The target is an acylphosphatase from Apilactobacillus.

Target sequence: MKQTVKFIIKGKVQGVGFRWSTKNWADKINVKGYVQNLSDGSVKIVANIKDVNSFINGIKSLNNPFINIINIDYTLLNYKEYKTFSIKI

Starting nanobody, numbered sequentially along its chain: QVQLVESGGGLVQAGGSLRLSCAASGFTGPPIIEAWYRQAPGKEREWVAAILPSNGLKKYADSVKGRFTISRDNAKNTVYLQMNSLKPEDTAVYYCYVFSRRIYWGQGTQVTVSA

Computed backbone of the complex, before any changes:
């Protein structure tokens, strides 16, 4: 049922509180994984998720007016169970 | 204990001005986002203005651009909303919003703009 999913999020997503907004939301819905800024300006999320479309919609609905998402790509990974949702440097 | 205390609301005639303040205390880390939201009777709470304390970037809802200004005083840990050229449609309860490690809301302050 749960899968490990990698998301690559492009847009105005670094330096705008996106990682903290994502962690706050993920903790509220009990989703485990991590969020990390990438050197190309995008953000990577890896998470244990039952419903990918629901998670994408939640990311697009974060209550942070400085975020501007242009594109979200995702890929299924081999399952790995995470215990917390963390911000990875 | 985290506290957000709004002040500065009241009754004002259309075309007038008000300055809202939100004094923040009890935070263990720096704020990530500071903002003002408002809620008119029978409507959903809507975003009005926001500031990123780390770099001073500001954003405004289209309905208030050019009339409202958000600012902060780092020494007092206080966020302001200067509201000029007020219109009756600005009538609402105004809420302070701070995102640090969690989202915190103030109790709200009423702004009423009469014709």
């Amino acid at each position: 049922m749960k899968q490990t999913v990698k998301f690559i999020i492009k847009g105005k997503v670094q330096g705008v509180g996106f990682r903290w907004s994502t962690k706050n939301w993920a903790d509220k819905i009990n989703v485990k994984g991590y969020v990390q800024n990438l050197s190309d300006g995008s953000v990577k999320i890896v998470a244990n998720i039952k419903d990918v479309n629901s998670f994408i919609n939640g990311i697009k609905s974060l209550n942070n007016p400085f975020i501007n998402i242009i594109n979200i790509d995702y890929t299924l990974l081999n399952y790995k169970e995470y215990k917390t949702f963390s911000i990875k440097i | 204990q985290v506290q957000l205390v709004e002040s500065g609301g009241g009754l004002v005639q259309a075309g007038g001005s008000l300055r809202l303040s939100c004094a923040a205390s009890g935070f263990t880390g720096p704020p990530i986002i500071e903002a003002w939201y408002r809620q008119a009777p029978g409507k959903e709470r809507e975003w009005v203005a926001a500031i990123l304390p780390s770099n001073g970037l500001k954003k405004y809802a289209d309905s208030v651009k050019g009339r409202f200004t958000i600012s902060r005083d780092n020494a007092k840990n206080t966020v302001y909303l200067q509201m000029n050229s007020l219109k009756p449609e600005d009538t609402a309860v105004y809420y302070c919003y701070v995102f640090s490690r969690r989202i915190y809301w103030g109790q709200g302050t009423q702004v009423t703009v009469s014709a």

Every structure and outcome here is computed, and no affinity is measured.

Is predicted binding better with asparagine in place of the binder's Ala50, valine in place of Ile51, phenylalanine in place of Lys59 and arginine in place of Phe99? No, it's far worse, so the starting design remains the baseline, the best so far. Ala50 and Lys59 in CDR2 lie against the target's Phe66, and Lys59 hydrogen-bonds to the target's Pro65 backbone. Phe99 in CDR3 covers the target's helix at Trp20, Ser21 and Asn24. The variant has no reliable pose, and no single edit can be blamed.

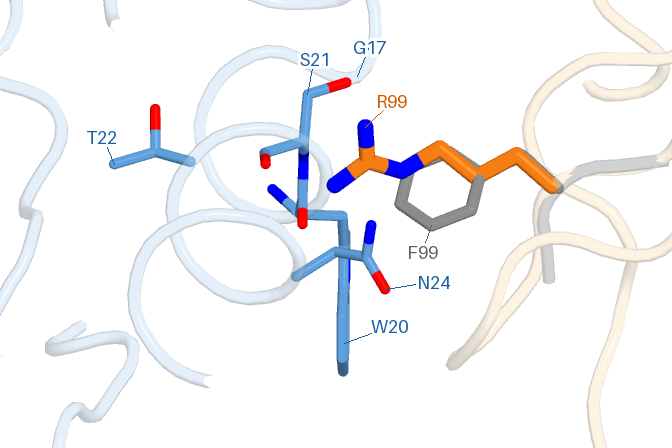
Arginine in place of Phe99, overlaid on the baseline pose near target Trp20, Ser21 and Asn24, with old side chain gray, new orange and target blue. The close-ups each come from a single predicted structure, whose polar contacts are dashed; the text goes by what most predictions agree on, which may be fewer bonds.

How do tryptophan in place of Leu52 and tyrosine in place of Arg101 alter modelled recognition? It worsens greatly. Leu52 rests on the target's Val16 and Phe66, and Arg101 on its Trp20. Bulky rings may fit these sites poorly, but the variant's placement is too uncertain to tell.

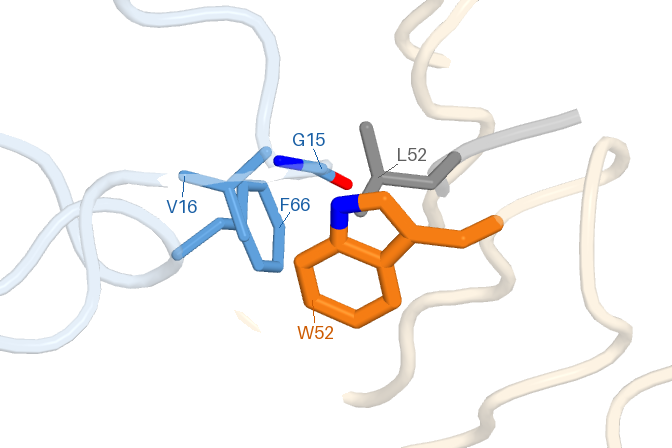
Tryptophan in place of Leu52, with target Gly15, Val16 and Phe66.

What is the predicted effect of glutamine in place of Ile33, phenylalanine in place of Leu52, tyrosine in place of Leu57 and asparagine in place of Ile103? Strongly unfavourable. Ile33 in CDR1 meets the target's Asn64, both leucines meet its Phe66, and Ile103 grazes its Asn24. No dependable pose emerges, though crowding around Phe66 is one possible cause.

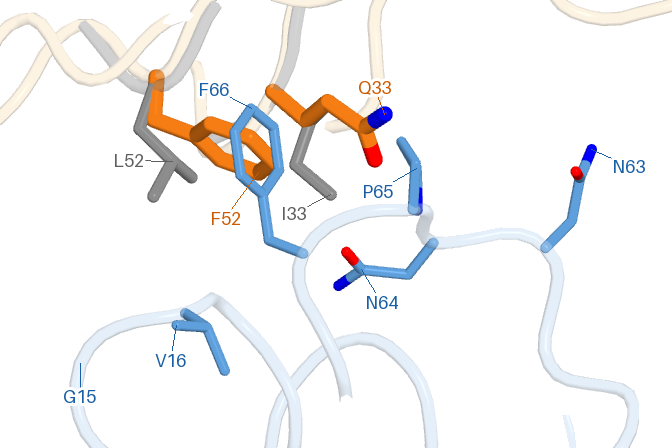
Phenylalanine in place of Leu52 and glutamine in place of Ile33, overlaid on the baseline pose near target Val16 and Asn63 to Phe66.

Is glutamate in place of Leu57 bad news for predicted binding? No, good news: it improves, and the edit joins the baseline. Glutamate keeps leucine's packing against the target's Phe66 and adds a salt bridge to its Lys12. That charge pairing probably explains the gain, which comes although the binder's Leu52 loses touch with target Val16.

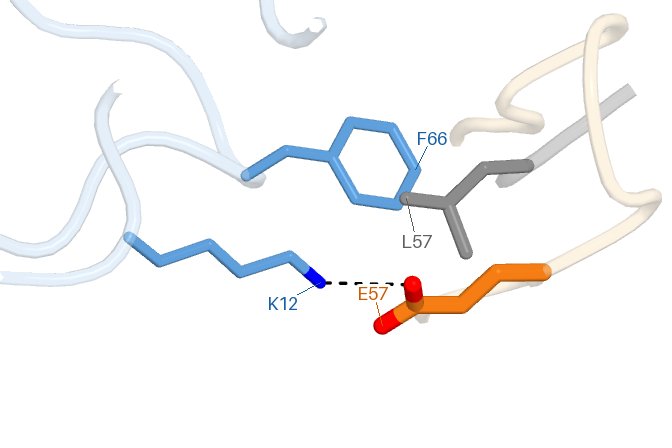
Glutamate in place of Leu57, with target Lys12 and Phe66.

Are tyrosine in place of Ile33, leucine in place of Glu57, threonine in place of Tyr97 and phenylalanine in place of Arg101 positive, negative or null for predicted affinity? Negative, most likely. Tyr33 adds contact with the target's Pro65, Thr97 gives up a faint touch on its Asn64, and Phe101 preserves arginine's contacts. Leu57 forfeits the salt bridge to target Lys12, a plausible cause given the previous trial.

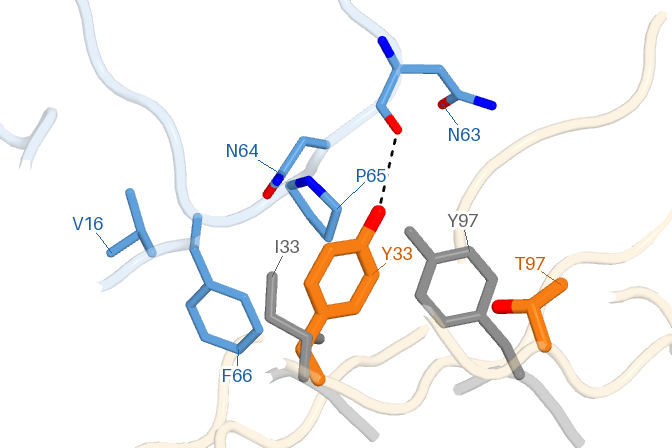
Tyrosine in place of Ile33 and threonine in place of Tyr97, with target Val16 and Asn63 to Phe66.

Is modelled binding better with leucine in place of Ile32 and leucine in place of Pro53? Yes, far better, and both enter the baseline. Position 32 goes from touching the target's Val16 and Gly17 to Val16 alone, while neither residue at 53 holds a contact. Elsewhere, the binder's Tyr97 gains packing on target Asn63 and Pro65 and a hydrogen bond to the Asn63 backbone, while Ile33 leaves target Asn64. The loops may settle differently, but credit cannot be divided between the edits.

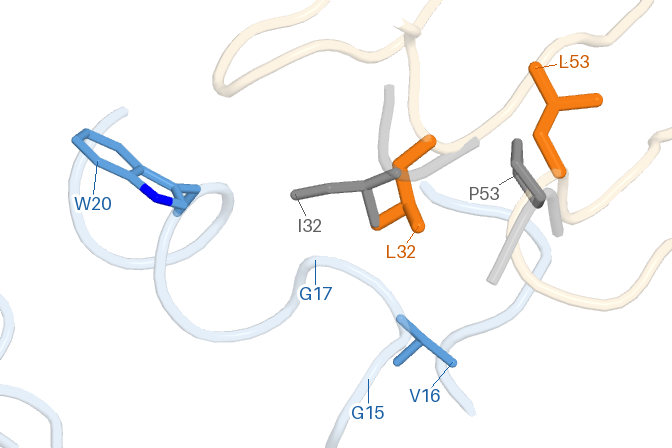
Leucines in place of Ile32 and Pro53, with target Gly15, Val16, Gly17 and Trp20.

How do isoleucine in place of Leu32, leucine in place of Phe99, glycine in place of Arg102 and glycine in place of Ile103 alter predicted recognition? It deteriorates sharply. Position 32 shifts from the target's Val16 to its Trp20, Leu99 loses target Ser21, and both position 103 and Tyr97 lose target Asn63. Smaller, more flexible CDR3 residues may support the interface less well.

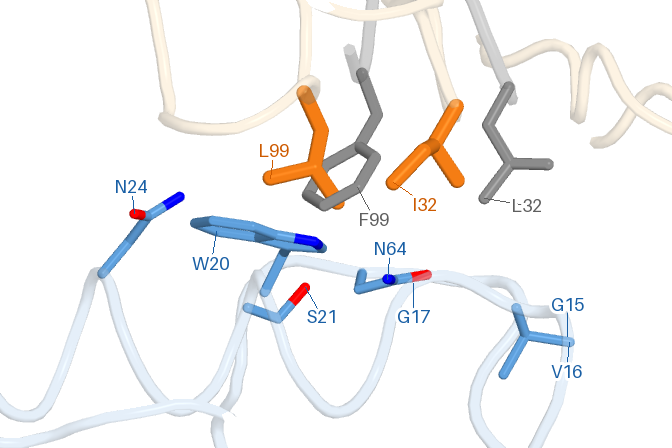
Leucine in place of Phe99 and isoleucine in place of Leu32, with target residues including Val16, Trp20 and Ser21.

What is the computed effect of phenylalanine in place of Ile33, isoleucine in place of Leu52, leucine in place of Tyr97 and asparagine in place of Arg101? Binding suffers heavily. The original residues engage the target's Phe66, Asn63, Pro65 and Trp20, spanning both its loop and its helix. The variant cannot be placed with confidence, so the cause stays unresolved.

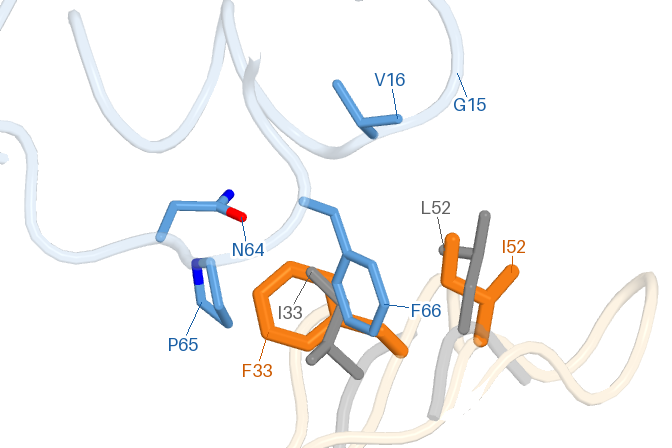
Phenylalanine in place of Ile33 and isoleucine in place of Leu52, with target Val16, Asn64, Pro65 and Phe66.

Are phenylalanine in place of Ile51, leucine in place of Lys59, tyrosine in place of Phe99 and methionine in place of Arg101 bad news for predicted binding? Yes, very bad, and no trustworthy pose results. Leucine cannot make a side-chain hydrogen bond to the target's Pro65, and tyrosine adds a hydroxyl to the ring lying on its Gly17, Trp20 and Ser21. Either could contribute.

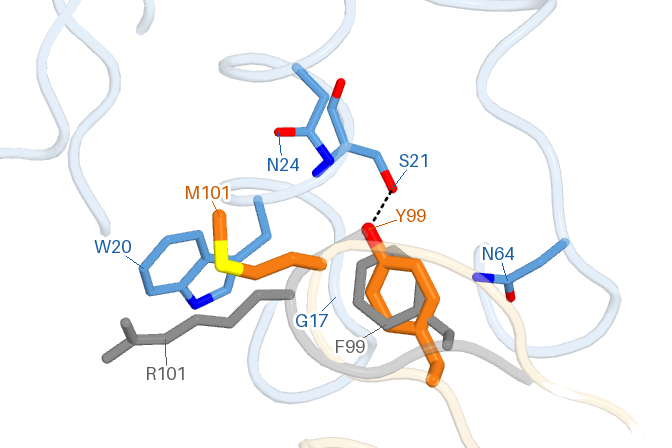
Tyrosine in place of Phe99 and methionine in place of Arg101, with target Gly17, Trp20, Ser21 and Asn24.

Is proline in place of Leu32 positive, negative or null for expected affinity? Strongly negative. Leucine reaches the target's Val16, whereas proline holds no lasting contact. This lone edit suggests that the hydrophobic contact matters, although proline may also distort CDR1.

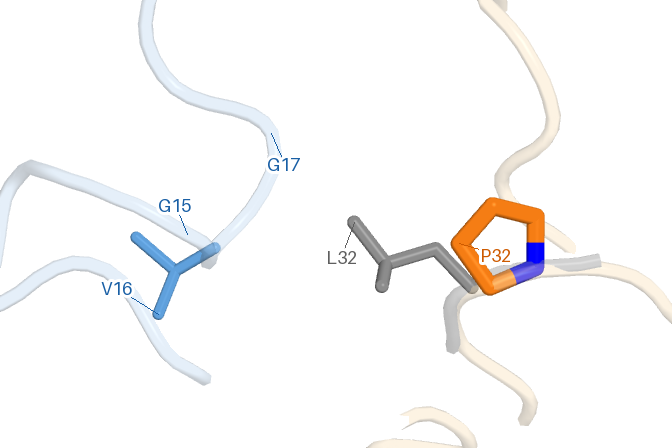
Proline in place of Leu32, with target Gly15, Val16 and Gly17.

Is predicted binding better with histidine in place of Gly29, isoleucine in place of Pro31, isoleucine in place of Lys58 and glycine in place of Arg102? Better, yes, and all four pass into the baseline. The first three positions have no stable target contact before or after, and 102 still only brushes the target's Asn24. The binder's Tyr97 even loses its hold on target Asn63 and Pro65. The contacts do not explain this gain.

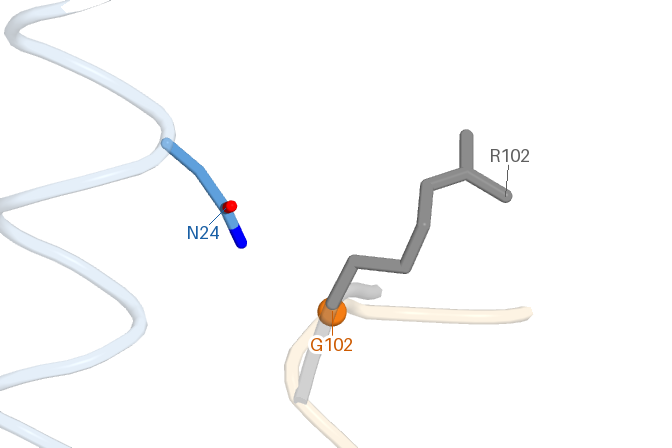
Glycine in place of Arg102, with target Asn24.

How do proline in place of Ile31, isoleucine in place of Leu32, methionine in place of Glu34 and valine in place of Leu53 alter modelled recognition? It worsens. Among these positions only 32 steadily touches the target, trading Val16 for Gly17. That exchange may contribute, and new packing by the binder's Leu52, Lys59 and Phe99 does not rescue the design.

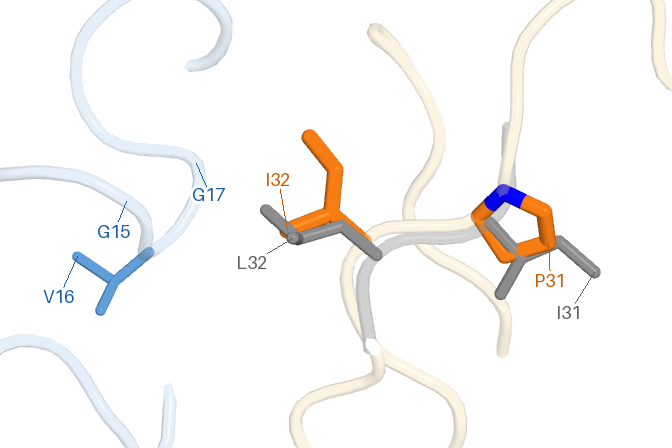
Isoleucine in place of Leu32 and proline in place of Ile31, with target Gly15, Val16 and Gly17.

What is the predicted effect of arginine in place of Tyr97 and tryptophan in place of Phe99? Very unfavourable. Arg97, like the tyrosine, only skims the target. Trp99 hydrogen-bonds to the target's Ser21 and meets its Asn64, but abandons its Gly17 and Trp20. The binder's Arg101 also loses its backbone hydrogen bond to target Asn24. One new bond seems a poor exchange for that grip on the helix.

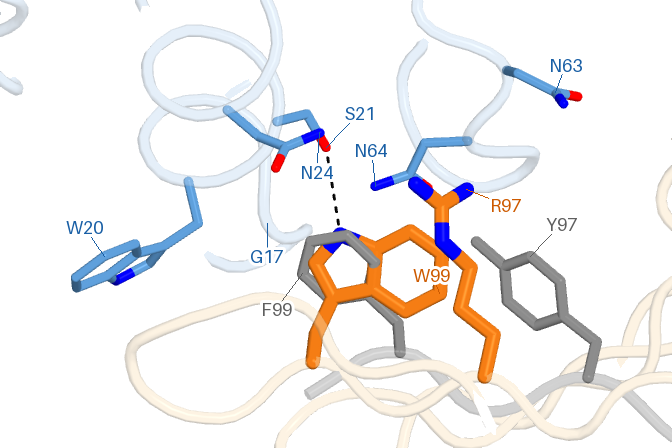
Tryptophan in place of Phe99 and arginine in place of Tyr97, with target Gly17, Trp20, Ser21, Asn24 and Asn64.

Are asparagine in place of Ala50, glycine in place of Ile51, glycine in place of Tyr97 and tyrosine in place of Phe99 bad news for modelled binding? Yes, it drops steeply, leaving no credible pose. Ala50 sits against the target's Pro65 and Phe66, which may not welcome a larger polar group. The glycines could also loosen the nanobody's fold, and Phe99's fit on target Trp20 may be disturbed.

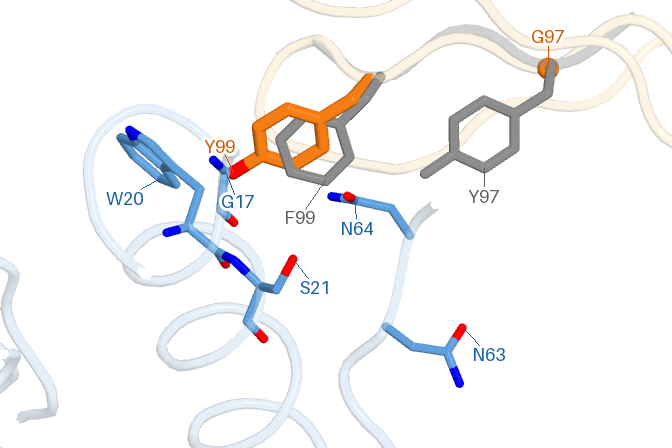
Tyrosine in place of Phe99 and glycine in place of Tyr97, overlaid on the baseline pose near target Gly17, Trp20, Asn63 and Asn64.

Are methionine in place of Glu34 and aspartate in place of Gly56 positive, negative or null for predicted affinity? Null, most likely, so the baseline stands. Neither position keeps contact with the target before or after, which fits the lack of effect.

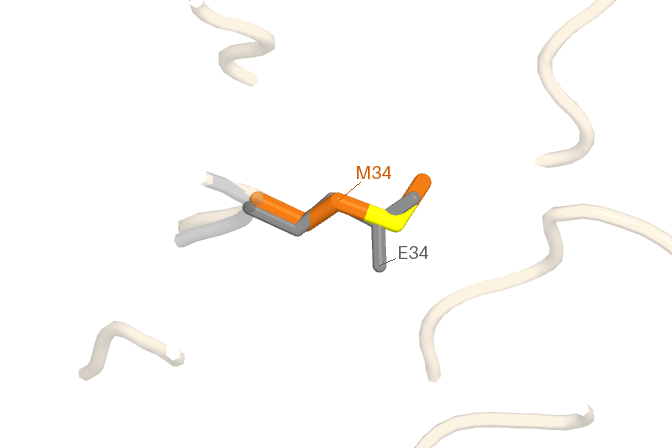
Methionine in place of Glu34, with no target residue near enough to draw.

Is computed binding better with glutamine in place of Leu52? No, it's far worse. Glutamine still lies against the target's Phe66, but its polar amide probably suits that ring less well. The binder's Leu32 also loses target Val16, and Arg101 its bond to target Asn24. New framework hydrogen bonds to target Asn63 do not compensate.

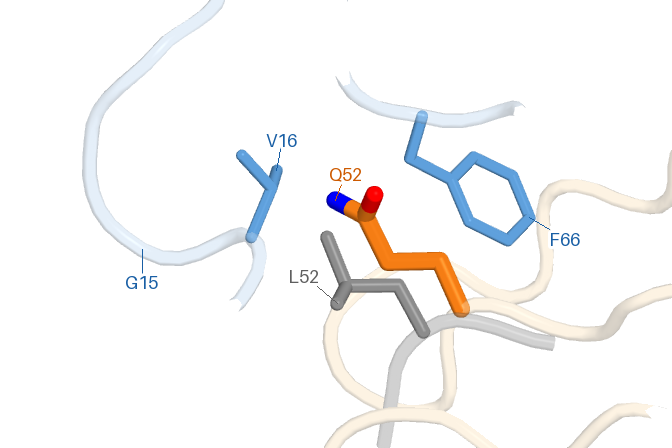
Glutamine in place of Leu52, with target Gly15, Val16 and Phe66.

The best design carries His29, Ile31, Leu32, Leu53, Glu57, Ile58 and Gly102. It is predicted to bind far better than the start, with a confidently modelled interface.

Final sequence: QVQLVESGGGLVQAGGSLRLSCAASGFTHPILIEAWYRQAPGKEREWVAAILLSNGEIKYADSVKGRFTISRDNAKNTVYLQMNSLKPEDTAVYYCYVFSRGIYWGQGTQVTVSA

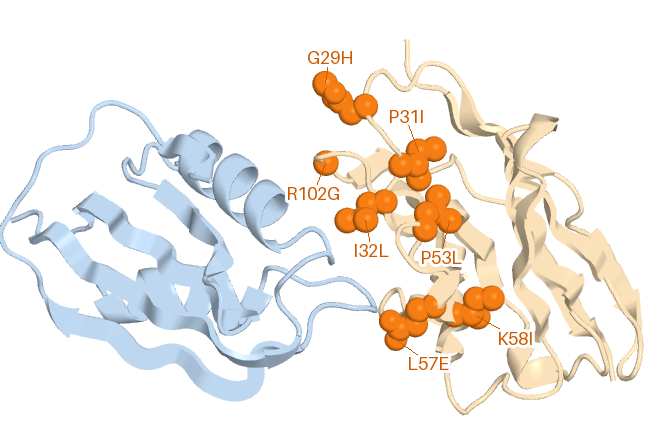
The whole final complex, with target pale blue, binder pale orange and side chains that differ from the start as orange spheres.

The predictions favour a largely nonpolar cradle for the target's Pro65 and Phe66, built from the binder's Ile33, Trp47, small Ala50 and Leu52, with Lys59 hydrogen-bonding to the Pro65 backbone. Beside it, they favour glutamate at binder position 57 to pair with target Lys12, and leucine at 32 against target Val16. Across the site, the binder's Phe99 covers target Gly17 and Trp20, while Arg101 leans on Trp20 and bonds through its backbone to target Asn24.

Single edits support Glu57 and argue against proline at 32 and glutamine at 52. Every variant replacing Ala50, Lys59 or Phe99, or putting a ring at 52, also fares far worse, though always alongside other edits. Extra contacts are no guarantee of predicted improvement, especially when they displace packing on the target's Val16 or Trp20.